The target is the small subunit of exodeoxyribonuclease 7 from Microbacteriaceae. The site lies mainly on its helices and a connecting loop, and the binder is a nanobody, numbered sequentially along its chain.

Target sequence: MASTPSTSRVSPGDAPTAGASTAGVSELSYEQARDELIRVVNDLEQGSSTLEQSLALWERGEALARRCEEWLIGAKARLDAARSASLSAANPGA

Starting binder: QVQLVESGGGSVQAGGSLRLSCAASGQTGDIRLMGWFRQAPGKEREGVAALGSKKGRTYYADSVKGRFTVSLDNAKNTVYLQMNSLKPEDTALYYCAAFSRFGPTPDTLRMRTYWGQGTQVTVSA

Here is the predicted structure of the unmutated complex.
Amino acid sequence: MASTPSTSRVSPGDAPTAGASTAGVSELSYEQARDELIRVVNDLEQGSSTLEQSLALWERGEALARRCEEWLIGAKARLDAARSASLSAANPGA
Amino acid sequence: QVQLVESGGGSVQAGGSLRLSCAASGQTGDIRLMGWFRQAPGKEREGVAALGSKKGRTYYADSVKGRFTVSLDNAKNTVYLQMNSLKPEDTALYYCAAFSRFGPTPDTLRMRTYWGQGTQVTVSA
Repeated sequence: MASTPSTSRVSPGDAPTAGASTAGVSELSYEQARDELIRVVNDLEQGSSTLEQSLALWERGEALARRCEEWLIGAKARLDAARSASLSAANPGA
Repeated sequence: QVQLVESGGGSVQAGGSLRLSCAASGQTGDIRLMGWFRQAPGKEREGVAALGSKKGRTYYADSVKGRFTVSLDNAKNTVYLQMNSLKPEDTALYYCAAFSRFGPTPDTLRMRTYWGQGTQVTVSA
């Protein structure tokens, strides 16, 4: 059981490679992701984590930040779709 | 709004030493964690060392403990990675990264990772 290495693959710049540190993030609401991101940032600021915990917190924080951005991008896409529908009615040659 | 610039890479023989620098500029007070990462050809990027920006605690991957030392010069906003007893397995492109708040106010919680351009380290047998 203790032989499962989950921390050797920290990659904060890319999509998470699916470790325990990012479990469940894809299912969080905007408010849940934001609130957990606040907790992750506070934990990193306190500096009490081990190496594995700090890298995992960094990876989870990156995933949470991306989740928050996905929600914002989705809202922007709905707004843009409504704007494009209005523009298509006014400018059919596009 | 953080910019990171690495320097100090180069070629050395096994057993040699190099010191990498990462100069941070912009809203550096928003940085919460800084770290060094590396990526060898055909491998995934991996964490090497990290440093908490507030208390200066340092953390190391097992593969580099006892050989690498990360440190911070607050006056210069520069993080260093001293690499001793280098091995061919340490050959990689080394990146500095910072996990930082961004935006116009410190109470607005937006986080992102800022990356440097990378500096090459080559260790010959």

All structures and outcomes here are a model's predictions, plausible but never measured. Each trial edits the best design so far and is compared with it. Edited residues are always the binder's, and CDR1 to CDR3 are its binding loops.

## Trial 1

Q: Arg57 in CDR2 rests on target Gly47, and Leu109 in CDR3 on target Leu37 and Ile38. After arginine 57 to lysine and leucine 109 to phenylalanine, how well does the nanobody bind?

A: Probably better, and both edits are kept. Lys57 still meets target Gly47, while Phe109 also reaches target Val41. The larger ring may cover this hydrophobic patch more fully, though neither edit is tested alone.

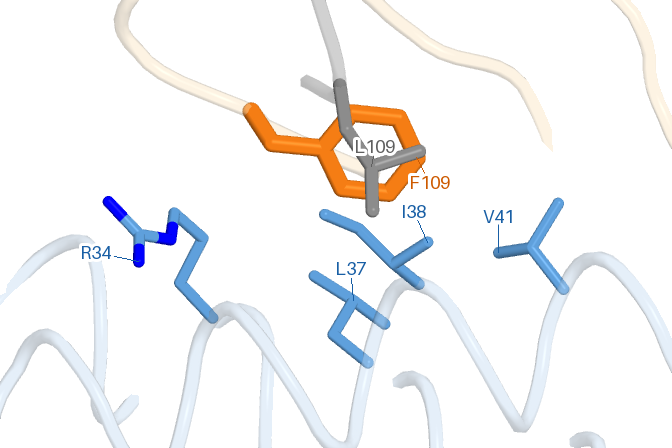
Leucine 109 to phenylalanine near target Leu37, Ile38 and Val41, with the old side chain gray, the new one orange and target residues blue. In every panel, a dashed line is a polar contact in that particular model; the text follows the consensus of the predictions, so the two can differ.

## Trial 2

Q: In CDR3, Phe102 grazes target Glu69, and Thr113 hydrogen-bonds to target Trp58 and Glu62. Should phenylalanine 102 to valine and threonine 113 to histidine go into affinity maturation?

A: No; predicted binding suffers greatly, and no reliable pose emerges. Histidine may be too bulky to reproduce threonine's hydrogen bonds, though Val102 could also contribute.

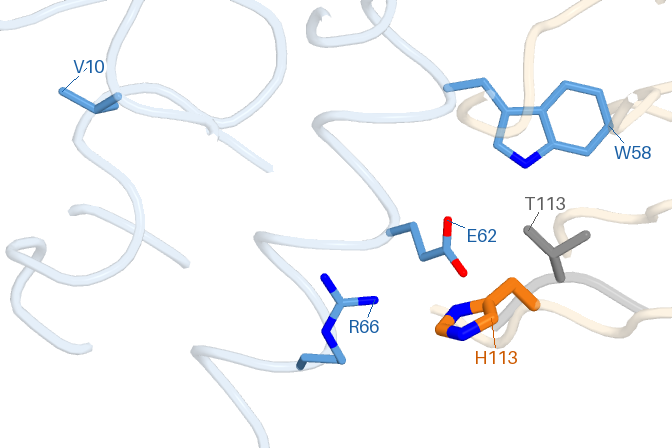
Threonine 113 to histidine near target Trp58 and Glu62.

## Trial 3

Q: Ala50 in CDR2 brushes target Leu51. Phe99 in CDR3 contacts target Leu44, Trp58, Gly61 and Glu62, and Phe109 covers the Leu37 patch. Do alanine 50 to asparagine, phenylalanine 99 to leucine and phenylalanine 109 to threonine sacrifice binding strength?

A: No, predicted strength is roughly preserved, but the edits are not kept. Leu99 retains only target Trp58, and Thr109 moves to target Arg34 and Cys68. Asn50 packs against target Leu51 and Trp58 and hydrogen-bonds to Ser54, perhaps compensating.

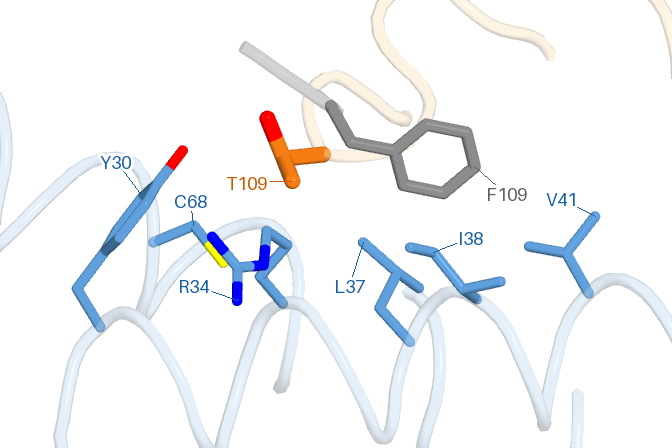
Phenylalanine 109 to threonine near target Arg34, Leu37, Val41 and Cys68.

## Trial 4

Q: Lys55 in CDR2 touches target Gln46, while Ala97 in CDR3 and Phe99 lie against target Trp58. Which way does affinity move with lysine 55 to arginine, alanine 97 to threonine and phenylalanine 99 to leucine?

A: Sharply downward in the prediction, with no dependable pose. Leu99 was tolerated in trial 3, so suspicion falls on Arg55 or on branched Thr97 crowding the tryptophan.

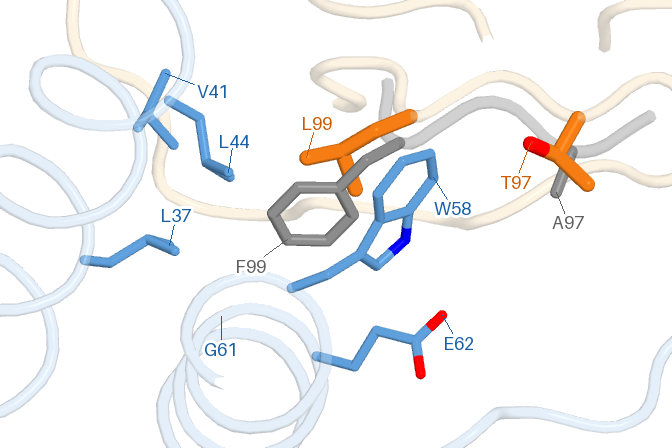
Phenylalanine 99 to leucine and alanine 97 to threonine near target Leu44 and Trp58.

## Trial 5

Q: Leu33 in CDR1 contacts target Leu44 and Trp58, sharing that tryptophan with Ala97 and Phe99. Would leucine 33 to phenylalanine, alanine 97 to glycine and phenylalanine 99 to leucine improve the binder?

A: Probably, yes; all three are carried forward. The pose shifts: Phe33 adds target Ser54, Gly97 hardly meets Trp58, and Leu99 sits on target Val41 and Trp58. Binder Asp107 gains a salt bridge to target Arg34. Redistributing bulk around the tryptophan may allow a better fit.

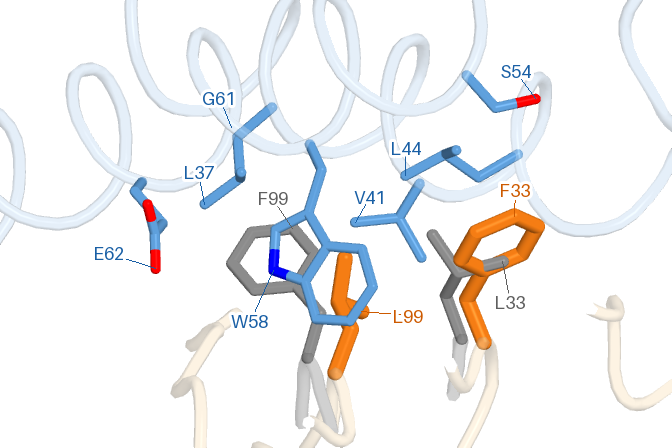
Phenylalanine 99 to leucine and leucine 33 to phenylalanine near target Val41, Leu44, Ser54 and Trp58.

## Trial 6

Q: Leu99 touches target Val41 and Trp58, and Met111 in CDR3 spans target Leu37, Val41, Gly61 and Glu62. Can leucine 99 to isoleucine and methionine 111 to arginine be regarded as beneficial?

A: No, they are predicted to be severely detrimental, leaving no trustworthy pose. Burying arginine's charge against hydrophobic residues is a likely cost, and isoleucine's branching may also fit poorly.

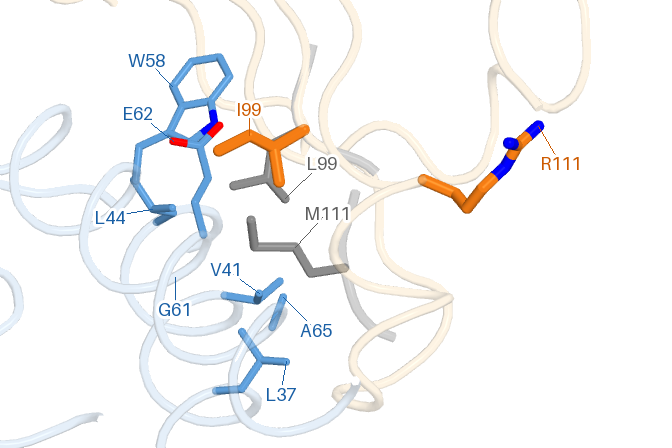
Methionine 111 to arginine and leucine 99 to isoleucine, laid onto the earlier pose near target Leu37, Val41 and Trp58.

## Trial 7

Q: Lys57 hydrogen-bonds to target Ser48's backbone, Asp107 in CDR3 holds target Tyr30's backbone and Arg34, and Met111 spans target Leu37 to Glu62. After lysine 57 to asparagine, aspartate 107 to tyrosine and methionine 111 to leucine, how well does the nanobody bind?

A: Probably about as well, so nothing is adopted. Asn57 bonds to target Gln46's backbone instead, Tyr107 only skims aspartate's partners, and Leu111 keeps target Val41 and Gly61. The contacts do not explain why these losses cost so little.

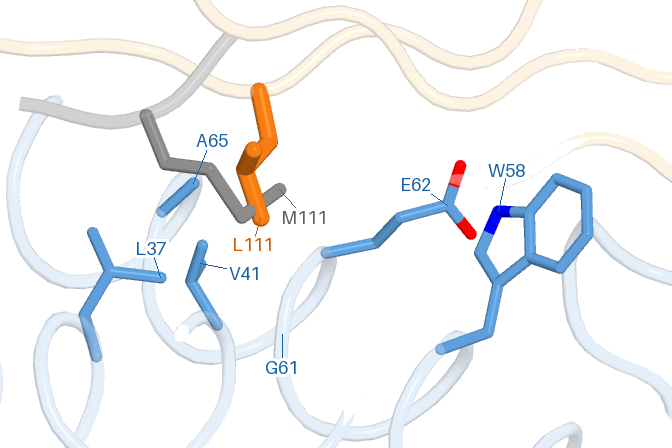
Methionine 111 to leucine near target Leu37, Val41, Gly61 and Glu62.

## Trial 8

Q: Arg32 in CDR1 forms a salt bridge with target Glu45, Lys55 touches target Gln46, and Phe109 covers target Leu37, Ile38 and Val41. Should arginine 32 to tyrosine, lysine 55 to asparagine and phenylalanine 109 to leucine go into affinity maturation?

A: No; they seem to undermine predicted binding. Tyr32 hydrogen-bonds to target Glu45, Asn55 bonds to its backbone, and Leu109 reaches only target Leu37. Losing both the charge pair and hydrophobic coverage may be responsible.

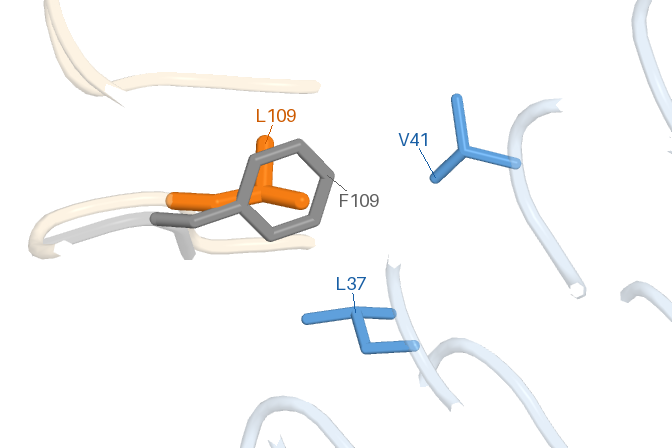
Phenylalanine 109 to leucine near target Leu37 and Val41, with the old binder laid onto the new pose.

## Trial 9

Q: Pro106 in CDR3 grazes target Arg34, while Phe109 and Met111 share target Leu37 and Val41. Do proline 106 to aspartate, phenylalanine 109 to tyrosine and methionine 111 to phenylalanine sacrifice binding strength?

A: No, modelled strength holds about level, and the best design so far stands. Asp106 finds no lasting partner, and Tyr109 lies on target Arg34 and Ile38. Phe111 covers target Leu37 and Val41, which may keep the patch adequately buried.

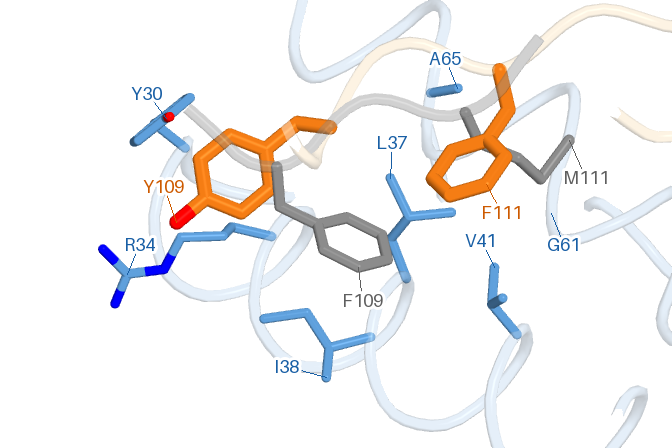
Methionine 111 to phenylalanine and phenylalanine 109 to tyrosine near target Arg34, Leu37, Ile38 and Val41.

## Trial 10

Q: Asp107 holds target Tyr30 and Arg34, and Met111 reaches from target Leu37 to Glu62. Which way does affinity move with aspartate 107 to glycine and methionine 111 to leucine?

A: Downward, as predicted by the model. Gly107 cannot form the salt bridge, and Leu111 trades target Glu62 for Ala65. Binder Arg32 and Leu99 also leave target Val41. Trial 7 tolerated similar losses, so the cause is uncertain.

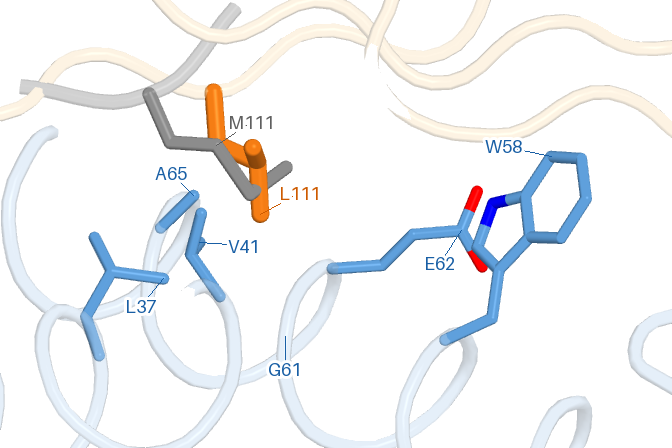
Methionine 111 to leucine near target Leu37, Val41, Glu62 and Ala65.

## Trial 11

Q: Gly35 in CDR1 lies just within reach of target Trp58, and Arg101 in CDR3 rests on target Val41. Would glycine 35 to tyrosine and arginine 101 to glutamine improve the binder?

A: Probably not; the prediction is far worse. Tyr35 meets target Leu51, Ser54, Leu55 and Trp58, but the pose shifts, binder Phe37 leaves target Trp58, and Gln101 has no stable contact. The added ring may wedge the original interface apart.

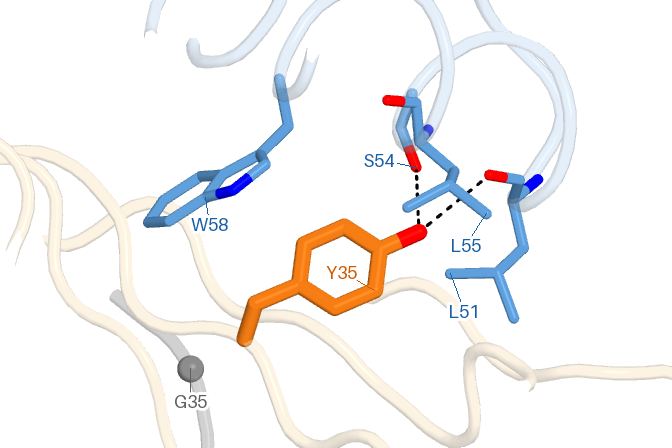
Glycine 35 to tyrosine near target Leu51, Ser54, Leu55 and Trp58.

## Trial 12

Q: Leu99 sits on target Val41 and Trp58, and Pro106 brushes target Arg34. Can leucine 99 to glutamine and proline 106 to leucine be regarded as beneficial?

A: No, the computed effect is strongly detrimental, with no convincing pose. A polar amide probably suits this hydrophobic spot badly, and removing proline may loosen the loop.

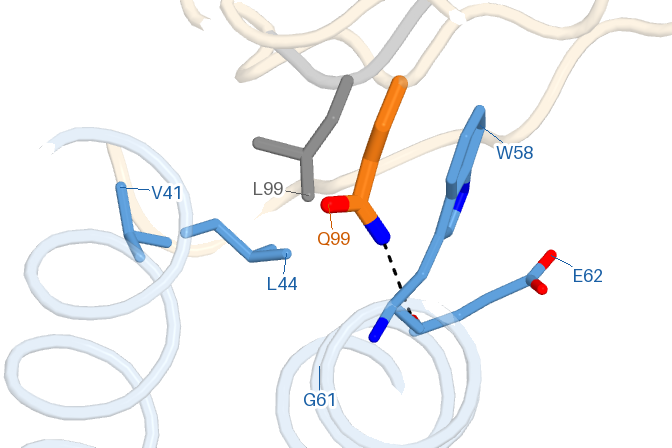
Leucine 99 to glutamine near target Val41, Leu44 and Trp58.

## Trial 13

Q: Gly35 skims target Trp58. Tyr59 in CDR2 lies along target Gly47, Ser48, Thr50 and Leu51, hydrogen-bonding to Ser48's backbone. After glycine 35 to histidine and tyrosine 59 to phenylalanine, how well does the nanobody bind?

A: Probably far less well. His35 presses on target Leu55 and Trp58, while Phe59, lacking the hydroxyl, keeps only target Gly47. Crowding at binder position 35 and a weaker hold on the target's loop are both plausible causes.

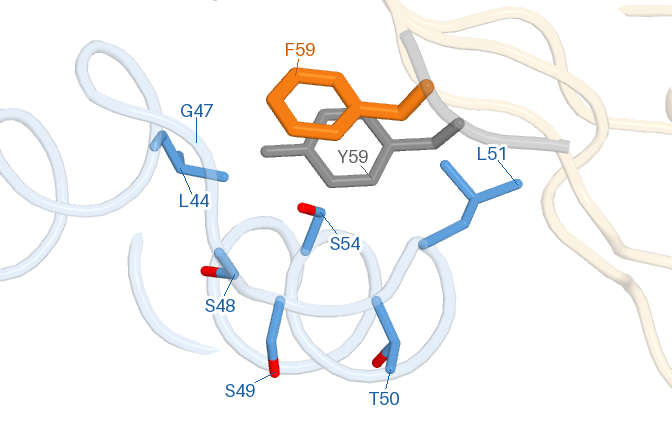
Tyrosine 59 to phenylalanine near target Gly47, Ser48, Thr50 and Leu51.

## Trial 14

Q: Arg101 touches target Val41, and Asp107 holds target Tyr30 and Arg34. Should arginine 101 to leucine and aspartate 107 to glycine go into affinity maturation?

A: No; binding is expected to weaken. Leu101 keeps target Val41 and Gly107 keeps the backbone bond to target Tyr30, but the salt bridge goes. Binder Phe109 also slips off target Leu37 and Val41, suggesting a less well seated CDR3.

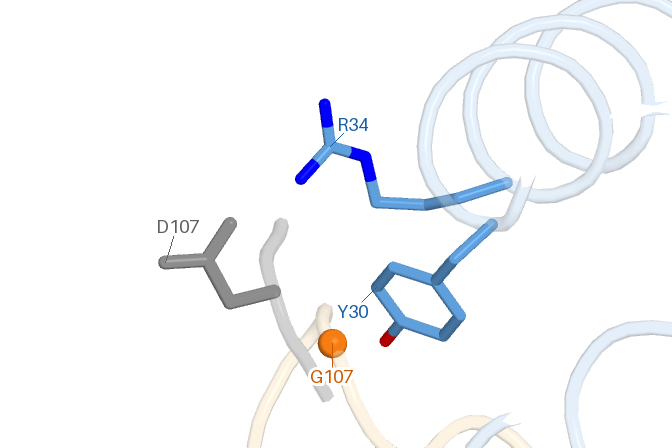
Aspartate 107 to glycine near target Tyr30 and Arg34.

## Trial 15

Q: Arg101 rests on target Val41, and Pro106 grazes target Arg34. Do arginine 101 to leucine and proline 106 to isoleucine sacrifice binding strength?

A: Yes, predicted strength falls. Ile106 makes no consistent contact. Leu101 covers target Leu37 and Val41, while binder Phe109 and Met111 lose that valine. As in trial 14, leucine may displace its neighbors from the patch.

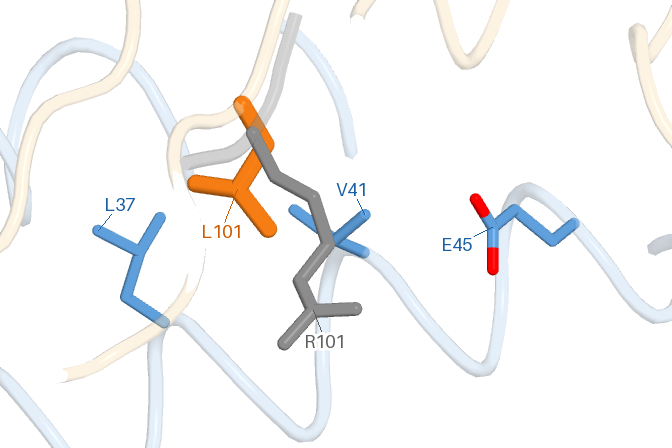
Arginine 101 to leucine near target Leu37, Val41 and Glu45.

## Trial 16

Q: Asp107 holds target Tyr30 and Arg34, and Arg110 in CDR3 brushes target Glu69 and Leu72. Which way does affinity move with aspartate 107 to glycine and arginine 110 to glycine?

A: Predicted affinity stays about put, and neither edit is kept. Gly107 loses steady contact, and Gly110 only skims target Leu37. The salt bridge appears dispensable here, so its loss alone may not explain trials 10 and 14.

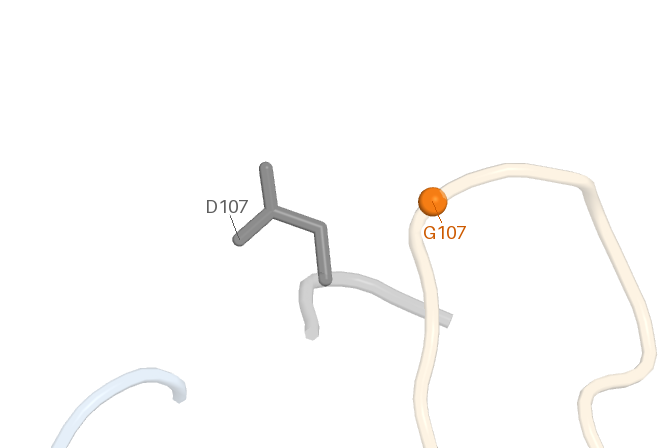
Aspartate 107 to glycine, with the old binder laid onto the new pose and no target residue near enough to draw.

## Trial 17

Q: Met34 in CDR1 grazes target Trp58, and Arg112 in CDR3 has no regular target partner. Would methionine 34 to phenylalanine and arginine 112 to glutamine improve the binder?

A: Probably, yes, and both are carried forward. Neither residue gains contacts, but binder Arg101 now hydrogen-bonds to target Asn42 and forms a salt bridge with Glu45, while binder Lys55 bonds to target Gln46's backbone. The benefit may come indirectly, through loop positioning.

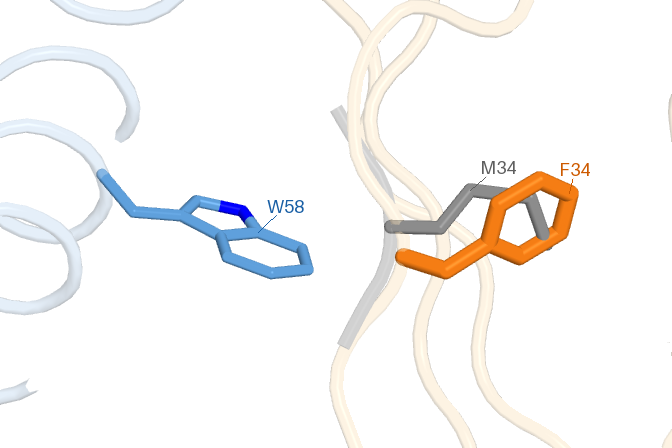
Methionine 34 to phenylalanine near target Trp58.

## Trial 18

Q: Phe33 covers target Leu44, Ser54 and Trp58, Gly52 in CDR2 has no steady partner, and Met111 spans target Leu37 to Glu62. Can phenylalanine 33 to methionine, glycine 52 to asparagine and methionine 111 to leucine be regarded as beneficial?

A: No, they are modelled as detrimental. Met33 keeps only target Trp58, and Leu111 loses target Glu62. Asn52's new hydrogen bond to target Leu44's backbone apparently cannot repay the lost packing.

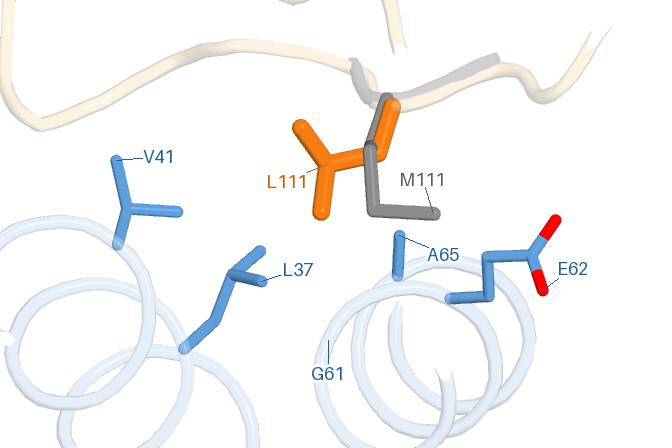
Methionine 111 to leucine near target Leu37, Val41 and Glu62, with the old binder laid onto the new pose.

## Trial 19

Q: Lys55 packs and hydrogen-bonds against target Gln46, and Met111 contacts target Leu37, Val41, Gly61 and Glu62. After lysine 55 to asparagine and methionine 111 to leucine, how well does the nanobody bind?

A: Probably less well. Asn55 switches to target Glu45's backbone, and Leu111 again loses target Glu62. Binder Arg101 lets go of target Val41, Asn42 and Glu45, which may account for the decline.

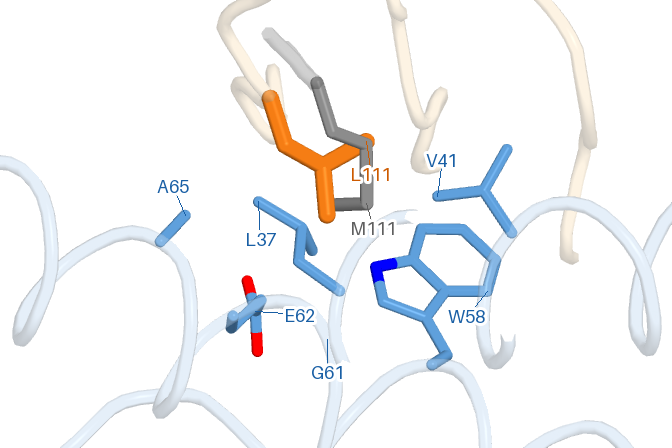
Methionine 111 to leucine near target Leu37, Val41, Gly61 and Glu62.

## What this target wants

The best design overall comes from trial 17 and includes the edits of trials 1 and 5. It is predicted to bind far better than the start, with moderate confidence in the interface.

Final binder: QVQLVESGGGSVQAGGSLRLSCAASGQTGDIRFFGWFRQAPGKEREGVAALGSKKGKTYYADSVKGRFTVSLDNAKNTVYLQMNSLKPEDTALYYCGALSRFGPTPDTFRMQTYWGQGTQVTVSA

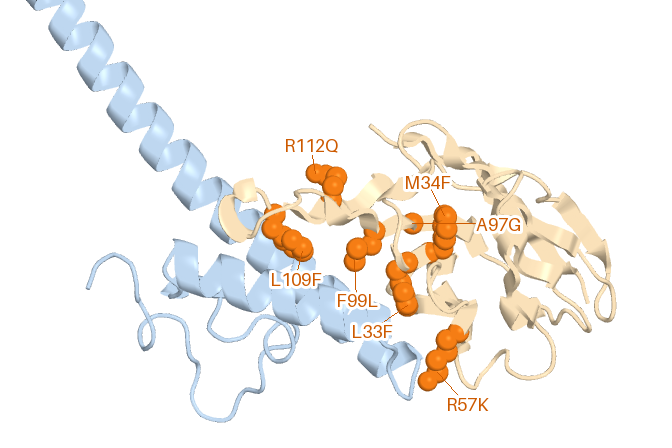
The final complex, with the target pale blue, the binder pale orange and side chains that differ from the start as orange spheres.

The predictions favor hydrophobic cover for target Trp58, from binder Phe33, Phe37 and Leu99, and for the target's Leu37, Ile38 and Val41 patch, from binder Phe109 and Met111. Around this core they favor binder Thr113 hydrogen-bonding to target Trp58 and Glu62, binder Arg32 and Arg101 pairing with target Glu45, and binder Lys55, Lys57 and Tyr59 gripping the backbone at target Gln46 and Ser48. Binder Asp107's salt bridge seems more negotiable.

They disfavor bulk at binder positions 35, 97 and 113, a polar side chain at 99, a charge at 111, and replacing Arg101 or Lys55. Leucine at 111 never appears in an improved design. Because edits always come in groups, each of these preferences remains an inference.